# Side-chain changes in a minibinder against a bacterial glyoxalase

The target is a bacterial glyoxalase: MSGIVFFKTKELEELKEYYLKKVECKMWMDQGDCCILQNGNFLFGFCTRENVETQGMITFYYNEKGEVDRFYEKFRDTADEKPRDNPKYPIYHFFSKDPEGRIVEFQYFYNL

The starting design is a 91-residue minibinder: HGPDDLAFIVNETDPDGTRFTITITLHVDGRVVLTVVKNGRTEVLDVRAGSWDEFRAAVRRDRRMGRYLRYLDDFNDLHKDVFARFVREHS

All structures and outcomes here come from computer prediction, and none is measured in an experiment.

## 1. P3->D and D4->F

The first mutant combines P3->D and D4->F in the binder's N-terminal loop, and its predicted affinity is lower than that of its parent, the starting design. In the parent, P3 forms a backbone hydrogen bond with target M1, which D4 only grazes. The mutant cannot be placed reliably on the target, so its contacts are unknown. Losing proline's rigidity may loosen the loop, but either mutation could be responsible.

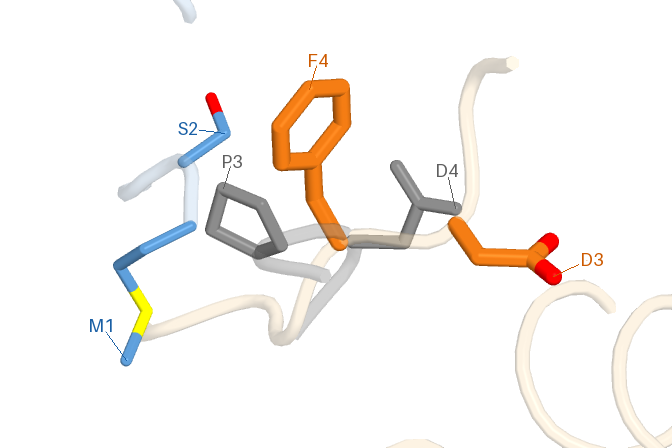
P3->D and D4->F near target M1 and S2, with the mutant laid onto the parent's pose, old side chains in gray, new ones in orange and target residues in blue. Each close-up shows one of several predicted models, with close polar atoms joined by dashes; the text goes by what most predictions agree on, which may be fewer bonds.

## 2. A7->N and V82->Y

Pairing A7->N in binder strand 1 with V82->Y in helix 2 is predicted to impair binding. The parent's A7 pairs its backbone with target S2 and I4, while V82 rests against target I4 and M29. No dependable binding arrangement emerges for the mutant. Asparagine generally suits strands poorly and tyrosine needs much more room than valine, so both are plausible causes.

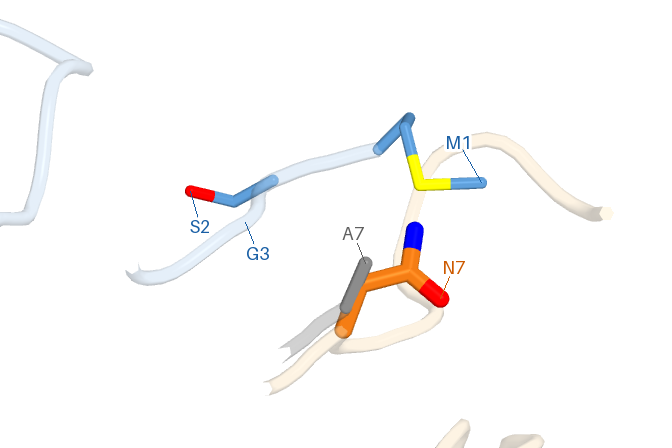
A7->N, shown with target M1, S2 and G3.

## 3. L6->H

With L6->H in strand 1, predicted binding is weaker. Leucine lies along target strand residues S2, G3 and I4, whereas the histidine mutant's placement is uncertain. A polar ring is probably a poorer cover for this stretch of backbone and hydrocarbon. The starting design remains the parent.

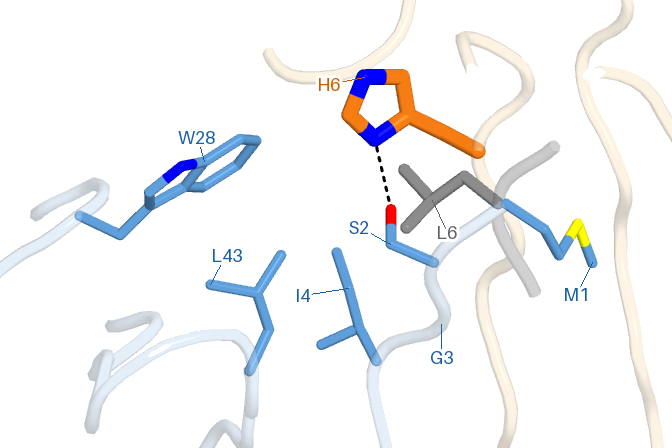
L6->H among target M1, S2, G3, I4, W28 and L43.

## 4. H1->N and V10->M

The mutant carrying H1->N at the N terminus and V10->M in strand 1 is predicted to bind better. Binder H1 has no consistent partner, while N1 settles against target M1. At position 10, both valine and methionine touch target F6, though the longer, flexible methionine may fit the ring more closely.

Helix 2 also adjusts: binder D74, F75 and H79 gain packing against target K8, F7 and F6, respectively. D74 loses its salt bridge to target R49, and binder R85 leaves target M29. Neither mutation is tested alone, so they share the credit, and both pass into the new parent.

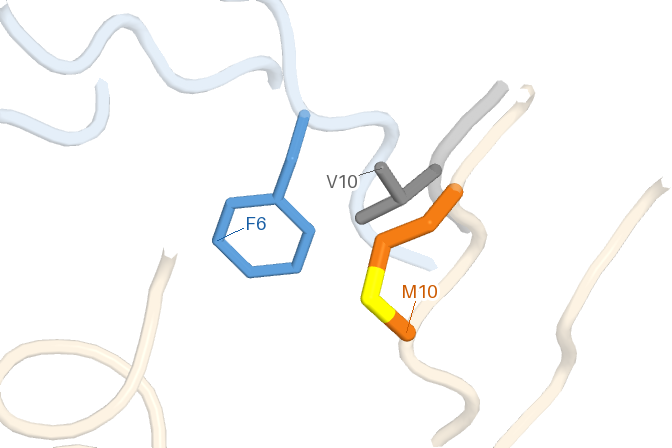
V10->M beside target F6.

## 5. D5->I

D5->I, at the start of strand 1, is disfavored by the calculation. The parent's D5 is hydrogen-bonded to target S2 through the backbone, and the mutant yields no trustworthy complex. Isoleucine could in principle make the same bond, so the contacts do not explain the loss.

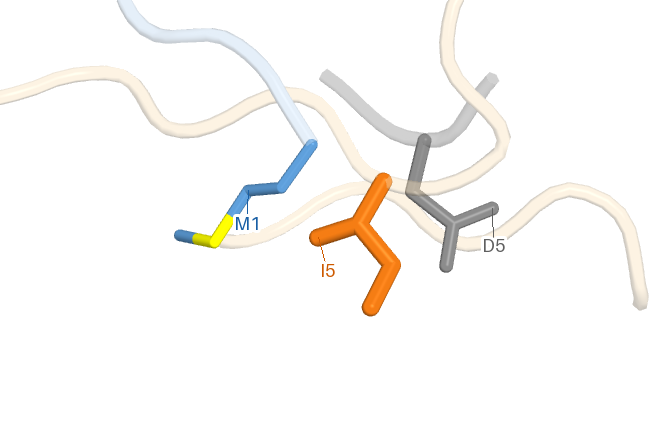
D5->I next to target M1.

## 6. P3->I and D5->W

Predicted affinity is far lower when P3->I accompanies D5->W. In the parent, these positions make backbone hydrogen bonds to target M1 and S2, where the binder's loop leads into strand 1. How the mutant would sit is unresolved. Bulky hydrophobic groups may disturb this junction, although the effect cannot be divided between them.

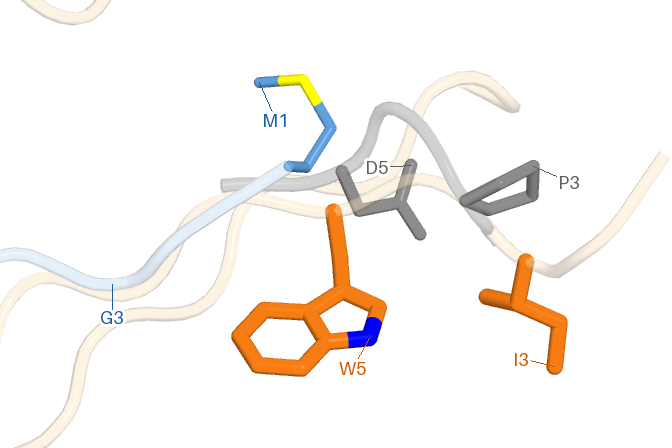
D5->W and P3->I, with target M1 and G3.

## 7. D5->H and N11->R

Together, D5->H and N11->R in strand 1 are predicted to impair binding severely. Binder D5 pairs with the backbone of target S2, and N11 only brushes target E53. Arginine might seem a natural partner for that glutamate, but the modelled complex is too uncertain to support a salt bridge. Position 5 is again changed in a losing mutant, though the arginine may also contribute.

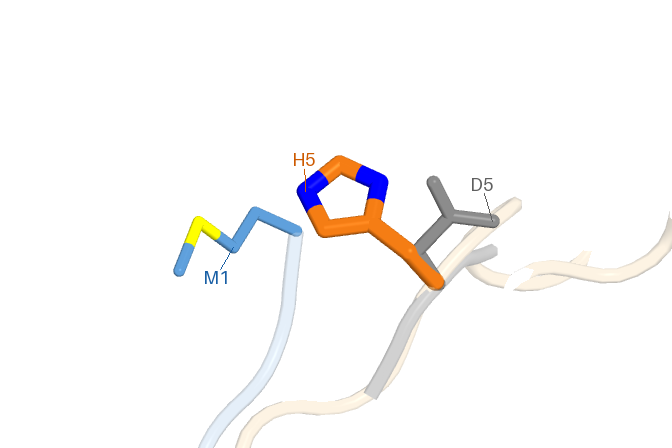
D5->H alongside target M1.

## 8. D74->Y and L78->M

In helix 2, D74->Y with L78->M makes predicted binding much weaker. The parent's D74 lies against target K8, forms a salt bridge with it and makes a backbone hydrogen bond to target R49. L78 nestles among target F6, M29, Q31, C34, I36 and C47, with its backbone bonded to Q31.

The mutant has no reliable docked structure. Tyrosine removes the charge that complements the lysine, and methionine reshapes a closely surrounded side chain, so either could be costly.

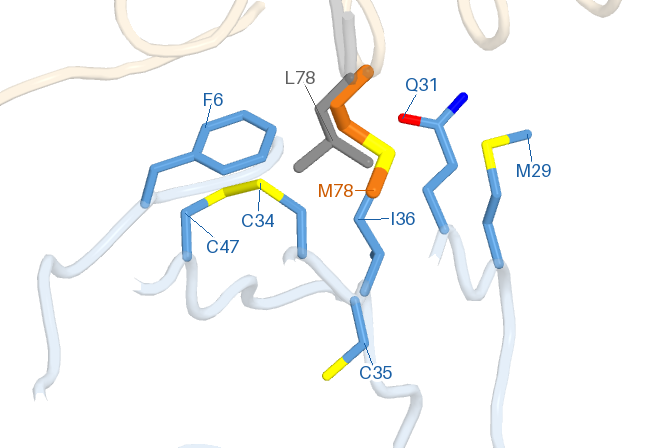
L78->M amid target F6, M29, Q31, C34, I36 and C47.

## 9. H79->L

The single mutation H79->L in helix 2 is strongly disfavored by the calculation. Histidine touches target F6 in the parent, and the mutant's contacts cannot be assigned with confidence. It is tempting to conclude that the histidine ring is essential, but one substitution cannot distinguish the loss of the old side chain from a poor fit of the new one.

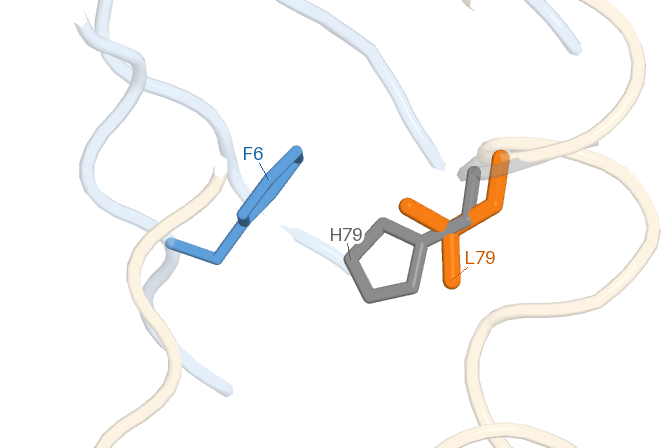
H79->L near target F6.

## 10. F75->Y

F75->Y adds a hydroxyl group in helix 2, and the mutant is predicted to bind worse. Phenylalanine contacts target F6, F7, K8 and C47, of which tyrosine keeps F6 and C47. Binder D74 also stops packing against target K8, and binder H79 against target F6. An unfavorable approach between binder E12 and target E53 disappears, without making up the difference. The site probably lacks the room or a polar partner for the hydroxyl.

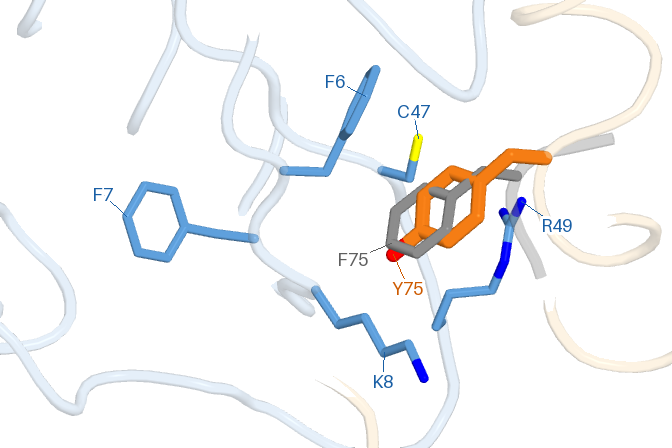
F75->Y with target F6, F7, K8, C47 and R49.

## 11. F8->L

Predicted affinity is higher with F8->L in strand 1. Leucine reaches target I4 and F6, just as phenylalanine does. Elsewhere, binder R85 regains target M29, while binder V82 loses touch with target W28. Since position 8 keeps its partners, the benefit may come from a smaller hydrophobic group letting strand and helix settle more comfortably. This mutant becomes the parent, carrying N1, L8 and M10.

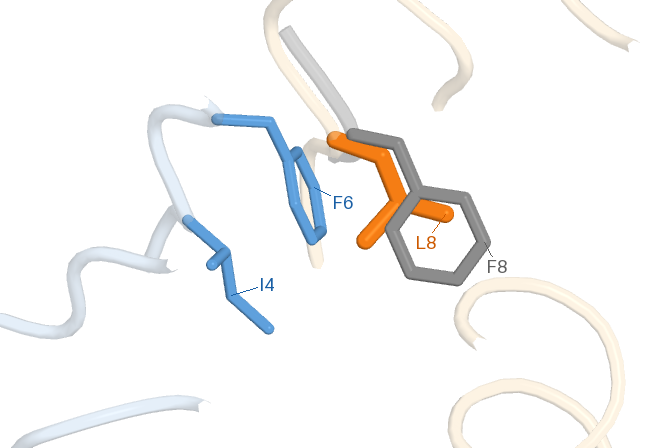
F8->L beside target I4 and F6.

## 12. L78->S and V82->M

Combining L78->S and V82->M in helix 2 gives weaker predicted binding. Serine keeps the backbone bond to target Q31, adds another hydrogen bond to it and still touches target C34, but gives up leucine's packing against F6, I36 and C47. Methionine retains valine's partners, target I4 and M29, and extends to W28 and I36.

In strand 1, binder L6, L8 and M10 lose contact with target G3, I4 and F6, respectively. A likely reading is that the new interactions cannot repay the lost hydrophobic packing.

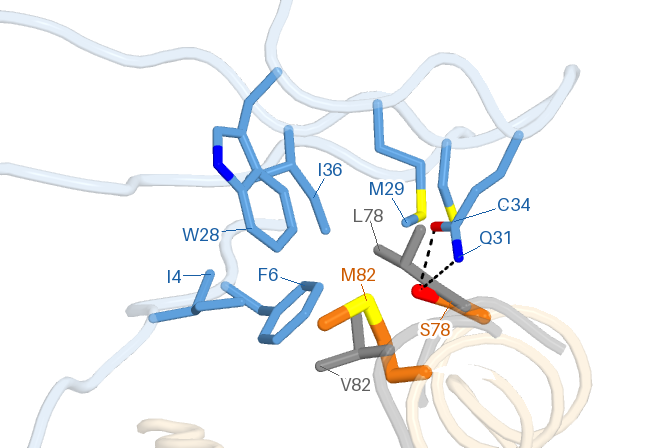
L78->S and V82->M with target I4, F6, W28, M29, Q31, C34 and I36.

## 13. D4->L

D4->L in the N-terminal loop is predicted to impair binding. Aspartate makes only glancing contact with target M1, and leucine finds no lasting partner. Although binder D5 now touches M1, binder N1 and G2 lose their hold on it, and binder L78 parts from target C47. The mutation appears to act indirectly, rearranging the loop while leaving a hydrophobic group with no target surface to cover.

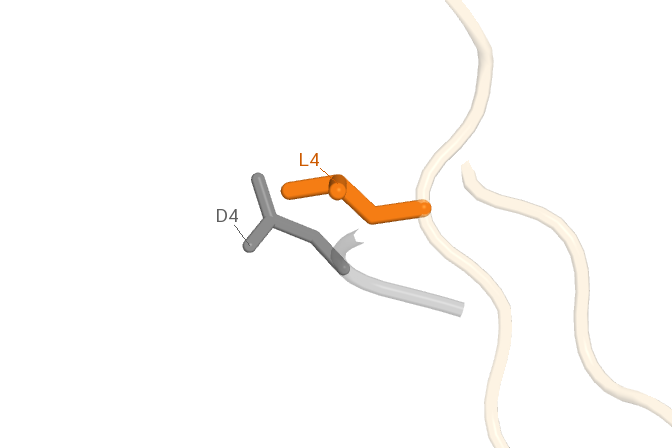
D4->L, with no target residue near enough to be drawn.

## 14. D5->E and L8->M

The calculation disfavors the strand 1 pair D5->E and L8->M. Glutamate preserves the backbone bond to target S2 and adds contact with target M1, while methionine keeps target F6 but loses I4. Binder N1 no longer touches target M1, and the backbone bonds to it from G2 and P3 vanish. Even conservative mutations can thus shift their neighbors, and either the loop change or the thinner packing may account for the result.

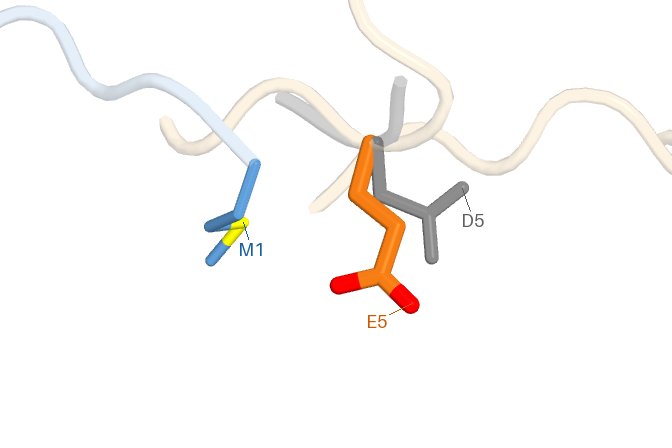
D5->E near target M1.

## 15. G2->L

With G2->L in the N-terminal loop, predicted affinity is lower. Leucine reaches target W28, but glycine's backbone hydrogen bond to target M1 is gone. Binder N1 and P3 also release M1 as D5 comes against it, and binder F75 loses target F7. Glycine may permit a backbone shape that is worth more than the new hydrophobic contact.

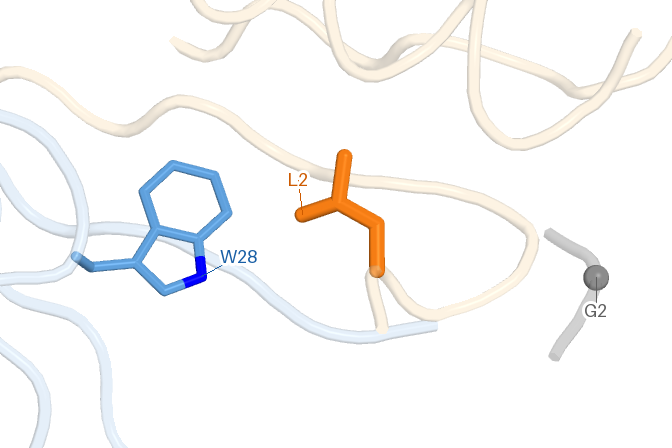
G2->L and target W28, with the parent binder laid onto the mutant's pose.

## 16. L78->I and H79->I

The adjacent helix 2 mutations L78->I and H79->I are predicted to improve binding. I78 keeps leucine's contacts with target F6, Q31, C34 and I36 and the backbone bond to Q31, exchanging target C47 for M29. I79 has no persistent target contact, whereas histidine touches target F6. Binder T13 gains a hydrogen bond to target E53, and binder E12 no longer sits close to that like charge. Binder L6 and T25 lose contact with target G3 and M1, respectively.

The gain may reflect the fit at position 78 or better polar pairing around target E53, but neither mutation can be credited alone. Histidine at 79 is dispensable in this combination, and the contacts leave unexplained why H79->L fares so badly. Both mutations are kept.

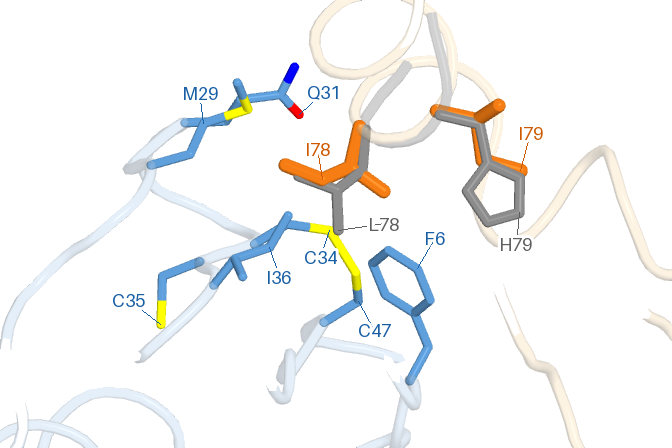
L78->I and H79->I with target F6, M29, Q31, C34, I36 and C47.

## The final design and what the target wants

The best design in the series is mutant 16, which carries H1->N, F8->L, V10->M, L78->I and H79->I. Its predicted binding is far stronger than the starting design's, and its interface is modelled with confidence.

Its sequence is: NGPDDLALIMNETDPDGTRFTITITLHVDGRVVLTVVKNGRTEVLDVRAGSWDEFRAAVRRDRRMGRYLRYLDDFNDIIKDVFARFVREHS

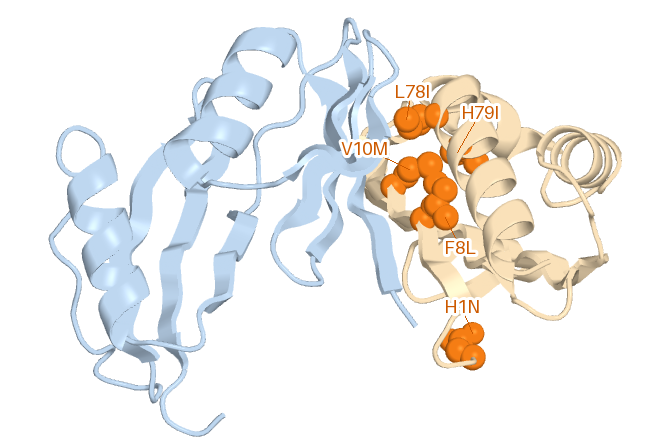
The whole final complex, with the target in pale blue, the binder in pale orange and side chains that differ from the start as orange spheres.

The predictions favor a binder that pairs its backbone with the target's N-terminal segment, using G2, P3, D5, A7 and I9 to bond with target M1, S2, I4 and F6. Along that strand, they favor nonaromatic hydrophobic side chains: leucine at 6 against target S2 and I4, and leucine at 8 and methionine at 10 against target F6, the methionine having been introduced together with N1.

Helix 2 supplies the other main surface. The preferred design has phenylalanine at 75, a branched hydrophobic residue at 78 and valine at 82, covering target I4, F6, M29, C34, I36 and C47. Polar residues border this patch, with binder E12 and D74 pairing with target K8, binder D81 with target Q31, and binder T13 with target E53.

The predictions disfavor histidine at 6, tyrosine at 75, isoleucine at 5, and leucine at 2, 4 or 79. Every other mutant that replaces P3, D5, D74 or V82 also loses, as does the one with serine at 78, although that evidence comes from paired mutations. Overall, they favor keeping binder residues 2 to 5 intact and refining the shape of the hydrophobic side chains around target F6.